Recognition of a RelE/ParE family toxin by an antibody fragment

An aspartate set its negative charge beside a cluster of leucines and isoleucines on the target, a RelE/ParE family toxin from a Pseudomonas type II toxin-antitoxin system. Helices and a strand framed this site, and the binder was an antibody Fv. All structures were computed, and every effect on binding was judged from a predicted interface rather than measured.

Target sequence: MRTIALTEKARSDLLSIHEYYVANAGPKVAAGIILHLLEKLDPLTIFSSMGRPALRPGVRELVFVRYPFLALYRINDQEIQVIRIRHQRNA

Starting design: VH: EVQLVESGGGLVQPGGSLRLSCAASGFTLSDYIMHWVRQAPGKGLEWVASILSFFSLTSYADSVKGRFTISADTSKNTAYLQMNSLRAEDTAVYYCARNVNDSEIIINLRAMGYWGQGTLVTVSS VL: DIQMTQSPSSLSASVGDRVTITCRASQSIYNNYLAWYQQKPGKAPKLLIYSASTLQSGVPSRFSGSRSGTDFTLTISSLQPEDFATYYCQQAYSLLPYTFGQGTKVELK

The two are predicted to dock like this:
């Protein structure tokens, strides 16, 4: 079973999302959103190709249903590497 | 080498307060999920609280919500459990623990691979 | 909430016996985030198995974990004298919260 590793960029993206929701919805709601996003990465350990191909070769994207974000990730033999967590409409 | 050392246990009266410390060495505490797990005399293990301080995420068992607060001081590489409004049923050995993962922020390795030796808290009149 | 029902609560066995301990989840879960711990009196728990079947580093190969549906099993293929202890399962199918089984005491017959 692969592990899920967050790059520095992905961790920074999550911190920015957390800070946004602390300011706009309070710390309890913000924590709940971050926990939700982290938990929704979990199925990638079993269904690594469940995301769709991204524009860059070798990169896939997992679209979150409940919040308007997506995760950009790569797959290797040992891990799912989450590269970015981005707002869906920042294309 | 990963080490966890609990301290701050002792005898306290019902309604009192106590602060436990978990001094961590061999890793950067903020990159990992830290836990407090307790065991009443002759009883099984009970999860109490967890923290992932990098994202300011905390969670508590229903039995301690509103009374206990988990926190971390990254400059001291130490996690804490502030226990308020203590009850007799809080009497237990309190362990701190860390997730088993060998690298930073791997969220799917959720087993508690490293444990301290425990500190005894006795709540009694 | 997912409850974990551990069975048996205790068992007696001889050195060399094959021992099986089961932890049952109260509902079907899609992942394998279940761990097994060994605890001896006066000591902290020690991780044996994580992710249902992955052996922790330094744990003897006589320990194994498996899953069938909602049933998770710890097996000791040939019980050794140092294996008399209490065993706990722990589910972590969500990142939070965590739940331990009630424990199984393995005693010398």
């Amino acid at each position: 079973m692969r592990t899920i590793a967050l790059t520095e960029k992905a961790r920074s993206d999550l911190l920015s999302i957390h800070e946004y929701y602390v300011a706009n919805a309070g710390p309890k709601v913000a924590a709940g959103i971050i926990l939700h996003l982290l938990e929704k990465l979990d199925p990638l350990t079993i269904f690594s190709s469940m995301g769709r191909p991204a524009l860059r070769p070798g990169v896939r994207e997992l679209v979150f249903v409940r919040y308007p974000f997506l995760a950009l990730y790569r797959i290797n033999d040992q891990e799912i590497q989450v590269i970015r967590i981005r707002h869906q409409r920042n294309a | 080498e990963v080490q966890l050392v609990e301290s701050g246990g002792g005898l306290v009266q019902p309604g009192g307060s106590l602060r436990l410390s978990c001094a961590a060495s061999g890793f950067t505490l903020s990159d990992y999920i830290m836990h407090w797990v307790r065991q009443a005399p002759g009883k099984g293990l009970e999860w109490v609280a967890s923290i992932l301080s990098f994202f300011s995420l905390t969670s508590y068992a229903d039995s301690v919500k509103g009374r206990f607060t988990i926190s971390a001081d990254t400059s001291k590489n130490t996690a804490y459990l502030q226990m308020n409004s203590l009850r007799a049923e809080d009497t237990a050995v309190y362990y701190c623990a860390r997730n088993v993962n060998d690298s930073e922020i791997i969220i799917n390795l959720r087993a508690m691979g490293y444990w301290g030796q425990g500190t005894l808290v006795t709540v009694s009149s | 909430d997912i409850q974990m029902t551990q069975s048996p609560s205790s068992l007696s066995a001889s050195v060399g016996d094959r021992v099986t301990i089961t932890c049952r989840a109260s509902q079907s879960i899609y992942n394998n985030y279940l761990a097994w711990y060994q605890q001896k009196p006066g000591k902290a728990p020690k991780l044996l198995i994580y992710s249902a079947s992955t052996l922790q580093s330094g744990v003897p190969s006589r320990f194994s974990g498996s899953r069938s549906g909602t049933d998770f099993t710890l097996t000791i293929s040939s019980l050794q004298p140092e294996d008399f202890a209490t065993y706990y399962c722990q589910q972590a199918y969500s990142l939070l919260p965590y739940t331990f089984g009630q424990g199984t005491k393995v005693e010398l017959k």

Binder residues are marked HC (heavy chain) or LC (light chain) and numbered sequentially along each chain; unmarked residues belong to the target. At the start, HC loop H2 lay against the helices, HC loop H3 reached the strand around Ile4, and HC Arg110, LC Tyr30 and LC Tyr33 met the aspartate, Asp42.

Were the binder to take on HC phenylalanine 55 to isoleucine, the predicted result would be a large loss of binding. The H2 phenylalanine had nestled among Leu6, Leu14, Ile34 and Leu38, whereas the variant could not be placed reliably. Isoleucine is also hydrophobic, so its shape, branched close to the backbone, was probably the difficulty.

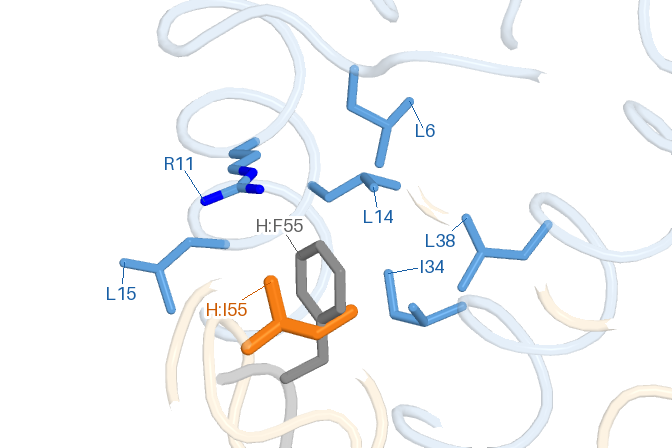
HC phenylalanine 55 to isoleucine near Leu6, Leu14, Ile34 and Leu38, with the old side chain gray, the new one orange and target residues blue. The close-ups each come from a single predicted structure, whose polar contacts are dashed; the discussion ignores those that don't recur across predictions.

Here HC isoleucine 105 to phenylalanine raised predicted binding. Both side chains lay against Arg11, but the new H3 residue also formed a backbone hydrogen bond with Leu6. HC Ile107 gained a similar bond with Ile4 and touched Leu6, while HC Asn108 settled against Ile4. An aromatic face suits arginine's flat guanidinium group and may have helped align the loop with the strand. The mutation was kept.

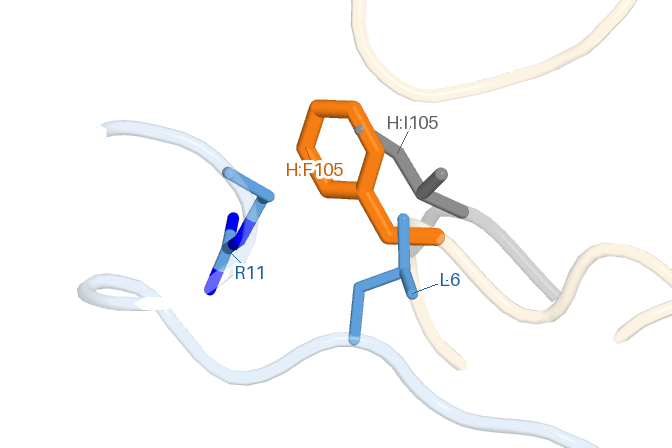
HC isoleucine 105 to phenylalanine, with Leu6 and Arg11.

Applied to this binder, HC phenylalanine 55 to tyrosine was predicted to be strongly detrimental. The ring had by now been contacting Leu6, Arg11, Leu14, Leu15, Ile34 and Leu38, and no dependable complex emerged with tyrosine. The added hydroxyl presumably lacked room or a polar partner in this mostly greasy pocket.

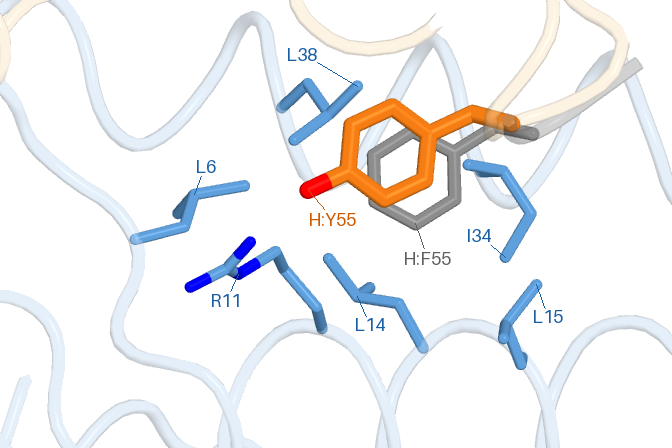
HC phenylalanine 55 to tyrosine, overlaid on the earlier pose near Leu6, Leu14, Leu15 and Ile34.

Applied to the best design so far, HC asparagine 108 to valine strongly disfavored predicted binding. This H3 asparagine had hydrogen-bonded to the backbone of Arg2 and Ile4 while resting on Thr3 and Ile4. The variant's placement was uncertain. A valine side chain cannot form hydrogen bonds, so it likely left the strand's polar groups unsatisfied.

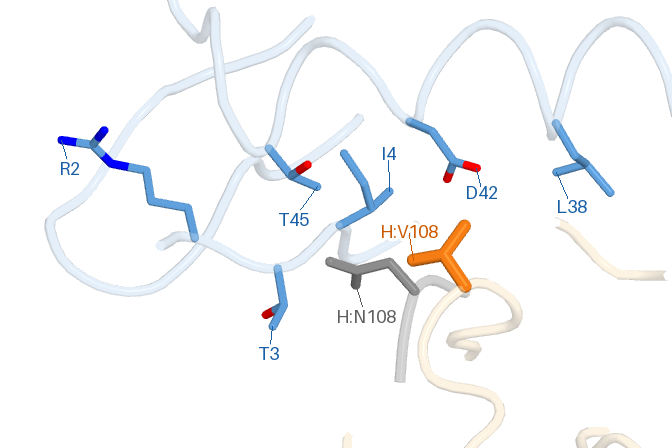
HC asparagine 108 to valine, with Arg2, Thr3 and Ile4.

Carrying LC serine 94 to phenylalanine, the binder formed a far weaker predicted interaction than the best design so far. The serine, in loop L3, had only grazed Glu39, and the variant found no convincing position on the target. So slight a contact did not explain the loss, although a bulky ring might have crowded the loop.

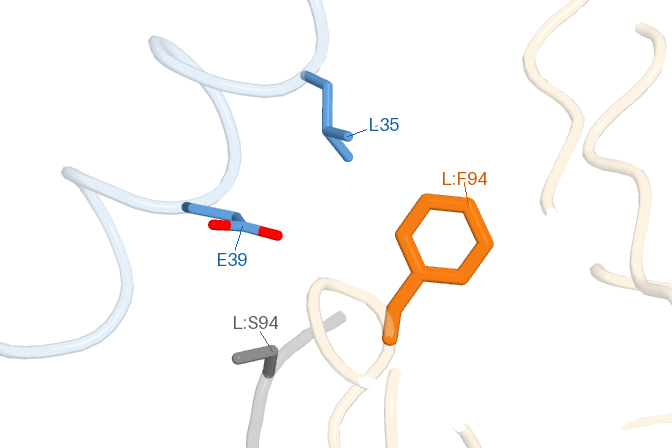
LC serine 94 to phenylalanine, superimposed on the earlier pose beside Leu35 and Glu39.

Should LC leucine 95 to glutamate be adopted, the target would be expected to be held much more weakly. This L3 leucine had leaned on Leu35, Leu38 and Glu39; with glutamate, the arrangement of the complex became unclear. A carboxylate was probably doubly unsuitable, giving up hydrophobic contact while bringing like charge toward Glu39.

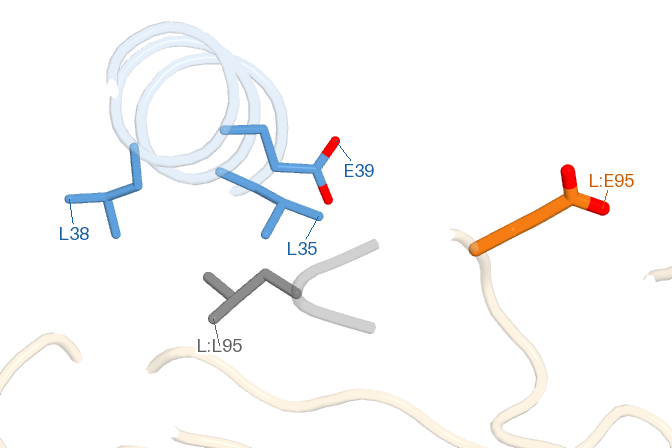
LC leucine 95 to glutamate, laid onto the earlier pose with Leu35, Leu38 and Glu39.

Were the binder to take on HC serine 53 to threonine, phenylalanine 55 to leucine, glutamate 104 to proline and isoleucine 106 to threonine, predicted binding would improve. HC Leu55 covered less than the ring had, retaining Leu14 and Leu15, while HC Phe54 moved from Leu15 to Leu6. HC Thr106 kept the contact with Thr3. HC position 53 stayed clear of the target, and HC Pro104 gave up a faint touch on Arg11. LC Leu96 reached Leu35, but LC Tyr30 left Ile46 and LC Tyr33 lost its hydrogen bond to Asp42. Proline may have stiffened H3, though no single mutation could be credited. All four were carried forward.

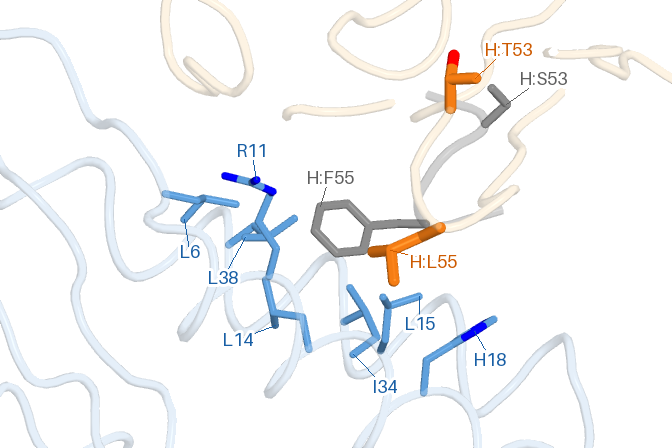
HC phenylalanine 55 to leucine and serine 53 to threonine, near Leu6, Leu14, Leu15 and His18.

Here HC serine 56 to glycine kept predicted binding about steady. Neither residue made lasting contact with the target, so this H2 hydroxyl appeared dispensable. The serine stayed.

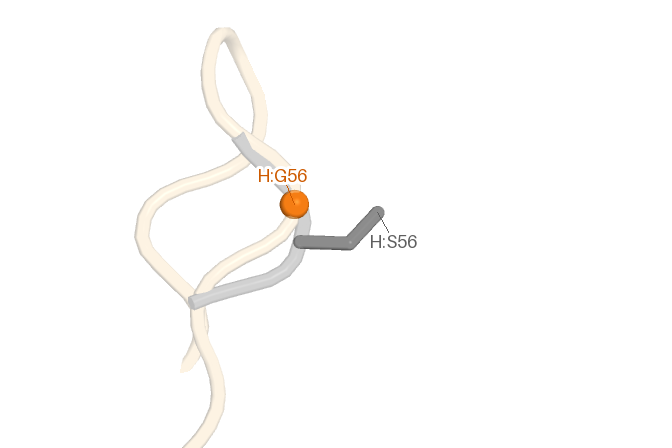
HC serine 56 to glycine, with no target residue near enough to draw.

Applied to this binder, HC leucine 55 to phenylalanine, leucine 57 to proline, phenylalanine 105 to leucine and leucine 109 to threonine were together predicted to be very detrimental. HC Phe55 added contact with Ile34 and a backbone hydrogen bond to His18, HC Pro57 preserved contacts with Ala31, Ile34 and Leu35, and HC Asp31 gained a salt bridge with Arg11. However, HC Leu105 touched Leu6 without the earlier backbone bond, and HC Thr109 let go of Thr3. HC Phe54 also left Leu6, and LC Leu95 left Leu35. Poorer pairing with the strand may have outweighed the gains, but the cause was not isolated.

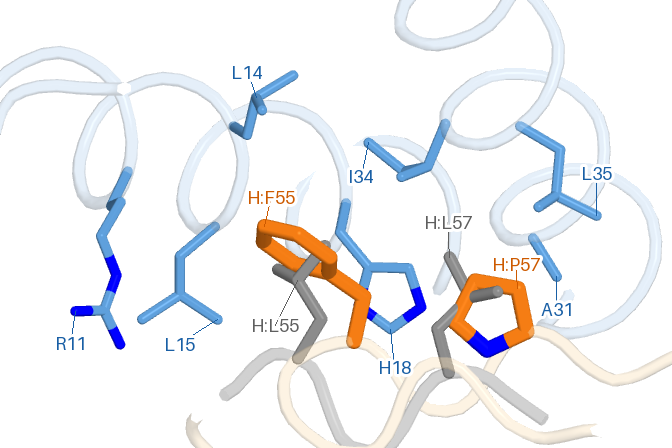
HC leucine 55 to phenylalanine and leucine 57 to proline, near Leu14, His18, Ala31 and Ile34.

Applied to the best design so far, HC asparagine 108 to serine with LC tyrosine 30 to glutamate, tyrosine 93 to arginine and leucine 96 to glutamine was roughly neutral for predicted binding. HC Ser108 lost the hydrogen bond to Arg2 but kept the one to Ile4, suggesting that a small polar side chain could serve where valine had not. LC Glu30 abandoned the tyrosine's contacts with Asp42 and Pro43. LC Arg93 merely brushed Asp42, as its predecessor had, and LC Gln96 still met Leu35. The set was not retained.

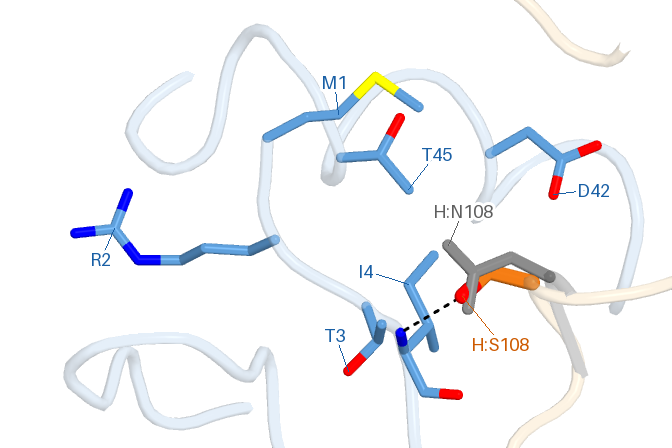
HC asparagine 108 to serine, with Arg2, Thr3 and Ile4.

Carrying LC proline 97 to threonine, the binder formed a stronger predicted interaction than the best design so far. Neither residue touched the target consistently, yet LC Tyr33 recovered its hydrogen bond to Asp42 and HC Leu57 reached His18. The effect was presumably indirect, with removal of proline's backbone constraint letting the loops settle differently. The mutation was kept.

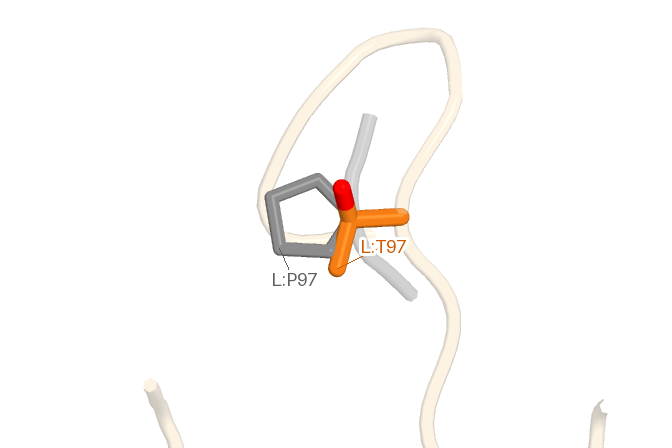
LC proline 97 to threonine, with no target residue in range.

Should LC tyrosine 93 to glutamate be adopted, the target would be expected to be held about as tightly. This L3 position had no sustained contact before or after, which probably explained its tolerance of charge. HC Phe54 regained Leu15 without evident benefit, and the tyrosine remained.

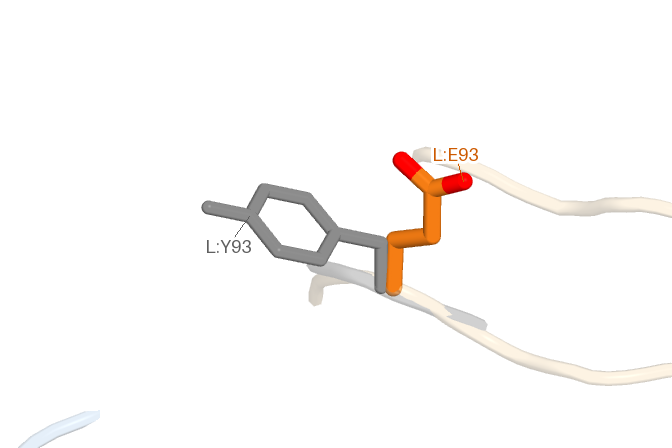
LC tyrosine 93 to glutamate, with no target residue close by.

Were the binder to take on HC phenylalanine 105 to tryptophan, leucine 109 to arginine and arginine 110 to phenylalanine, plus LC tyrosine 33 to leucine, predicted binding would fall sharply. HC Trp105 maintained the contacts with Leu6 and Arg11 and added Glu8. But HC Phe110 forfeited the salt bridge to Asp42, and LC Leu33 the hydrogen bond to it. HC Arg109 lost Thr3, HC Asn108 its bond to Arg2, and HC Phe54 its contact with Leu6. Depriving the aspartate of polar partners was a plausible cause, although these mutations were not tried separately.

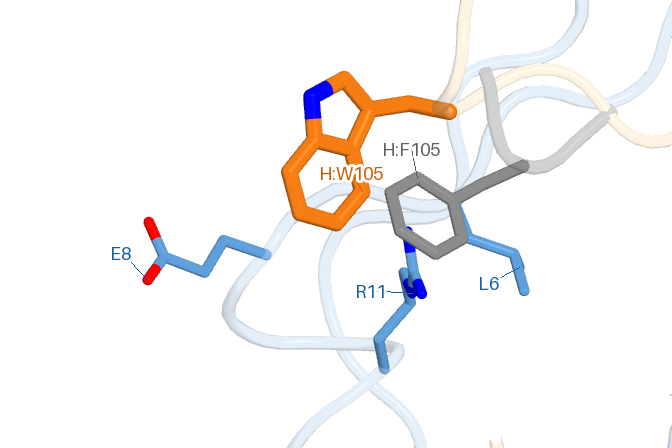
HC phenylalanine 105 to tryptophan, with Leu6, Glu8 and Arg11.

Here HC leucine 55 to proline and isoleucine 107 to aspartate, with LC tyrosine 33 to phenylalanine and leucine 95 to glutamine, greatly lowered predicted binding. No trustworthy binding geometry remained. Previously HC Leu55 had met Leu15 and His18, HC Ile107 had paired with the Ile4 backbone while lying among Ile4, Leu6 and Leu38, and LC Leu95 had covered Leu35 and Leu38 and bonded to Glu39 through its backbone. Polar groups at hydrophobic contacts, a proline kink in H2 and removal of the LC Tyr33 hydroxyl near Asp42 could each have contributed.

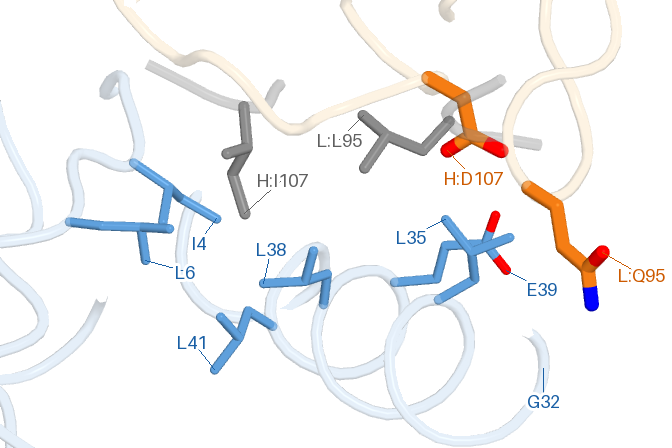
LC leucine 95 to glutamine and HC isoleucine 107 to aspartate, overlaid on the earlier pose near Ile4, Leu6, Leu35 and Leu38.

Applied to this binder, LC alanine 52 to valine was predicted to be essentially neutral. Both side chains, in loop L2, stayed away from the target, and a new contact between HC Asn108 and Thr45 brought no clear advantage. The alanine was left in place.

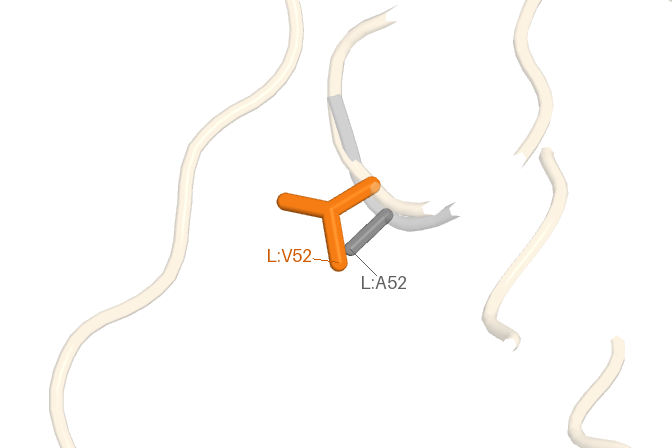
LC alanine 52 to valine, with no target residue within drawing distance.

The best design overall combined HC Thr53, Leu55, Pro104, Phe105 and Thr106 with LC Thr97. Its modelled interface was confident, and its predicted binding far exceeded that of the starting design.

Final design: VH: EVQLVESGGGLVQPGGSLRLSCAASGFTLSDYIMHWVRQAPGKGLEWVASILTFLSLTSYADSVKGRFTISADTSKNTAYLQMNSLRAEDTAVYYCARNVNDSPFTINLRAMGYWGQGTLVTVSS VL: DIQMTQSPSSLSASVGDRVTITCRASQSIYNNYLAWYQQKPGKAPKLLIYSASTLQSGVPSRFSGSRSGTDFTLTISSLQPEDFATYYCQQAYSLLTYTFGQGTKVELK

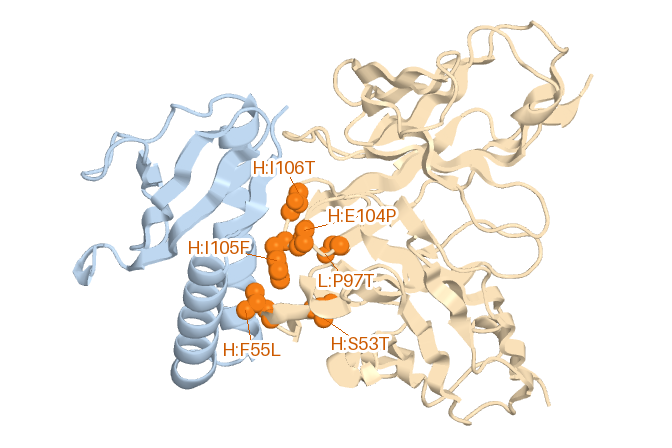
The final complex, with the target pale blue, the binder pale orange and side chains differing from the start as orange spheres.

The predictions favored a binder that paired with the target's strand. HC positions 105 and 107 supplied backbone bonds to Leu6 and Ile4, with an aromatic ring at the former against Arg11 and isoleucine at the latter reaching Leu38. HC position 108 suited a small hydrogen-bonding residue, asparagine or apparently serine, rather than valine.

Over the helices, the predictions favored hydrophobic cover from HC Phe54, HC Leu57, LC Leu95 and leucine or phenylalanine at HC position 55, where isoleucine and tyrosine fared badly. Asp42 appeared best served by a positive charge at HC position 110 and a tyrosine hydroxyl at LC position 33, though that evidence came from combined mutations. The models argued against an acid at LC position 95 and a bulky ring at LC position 94, while threonine was preferred to proline at LC position 97 despite making no steady contact.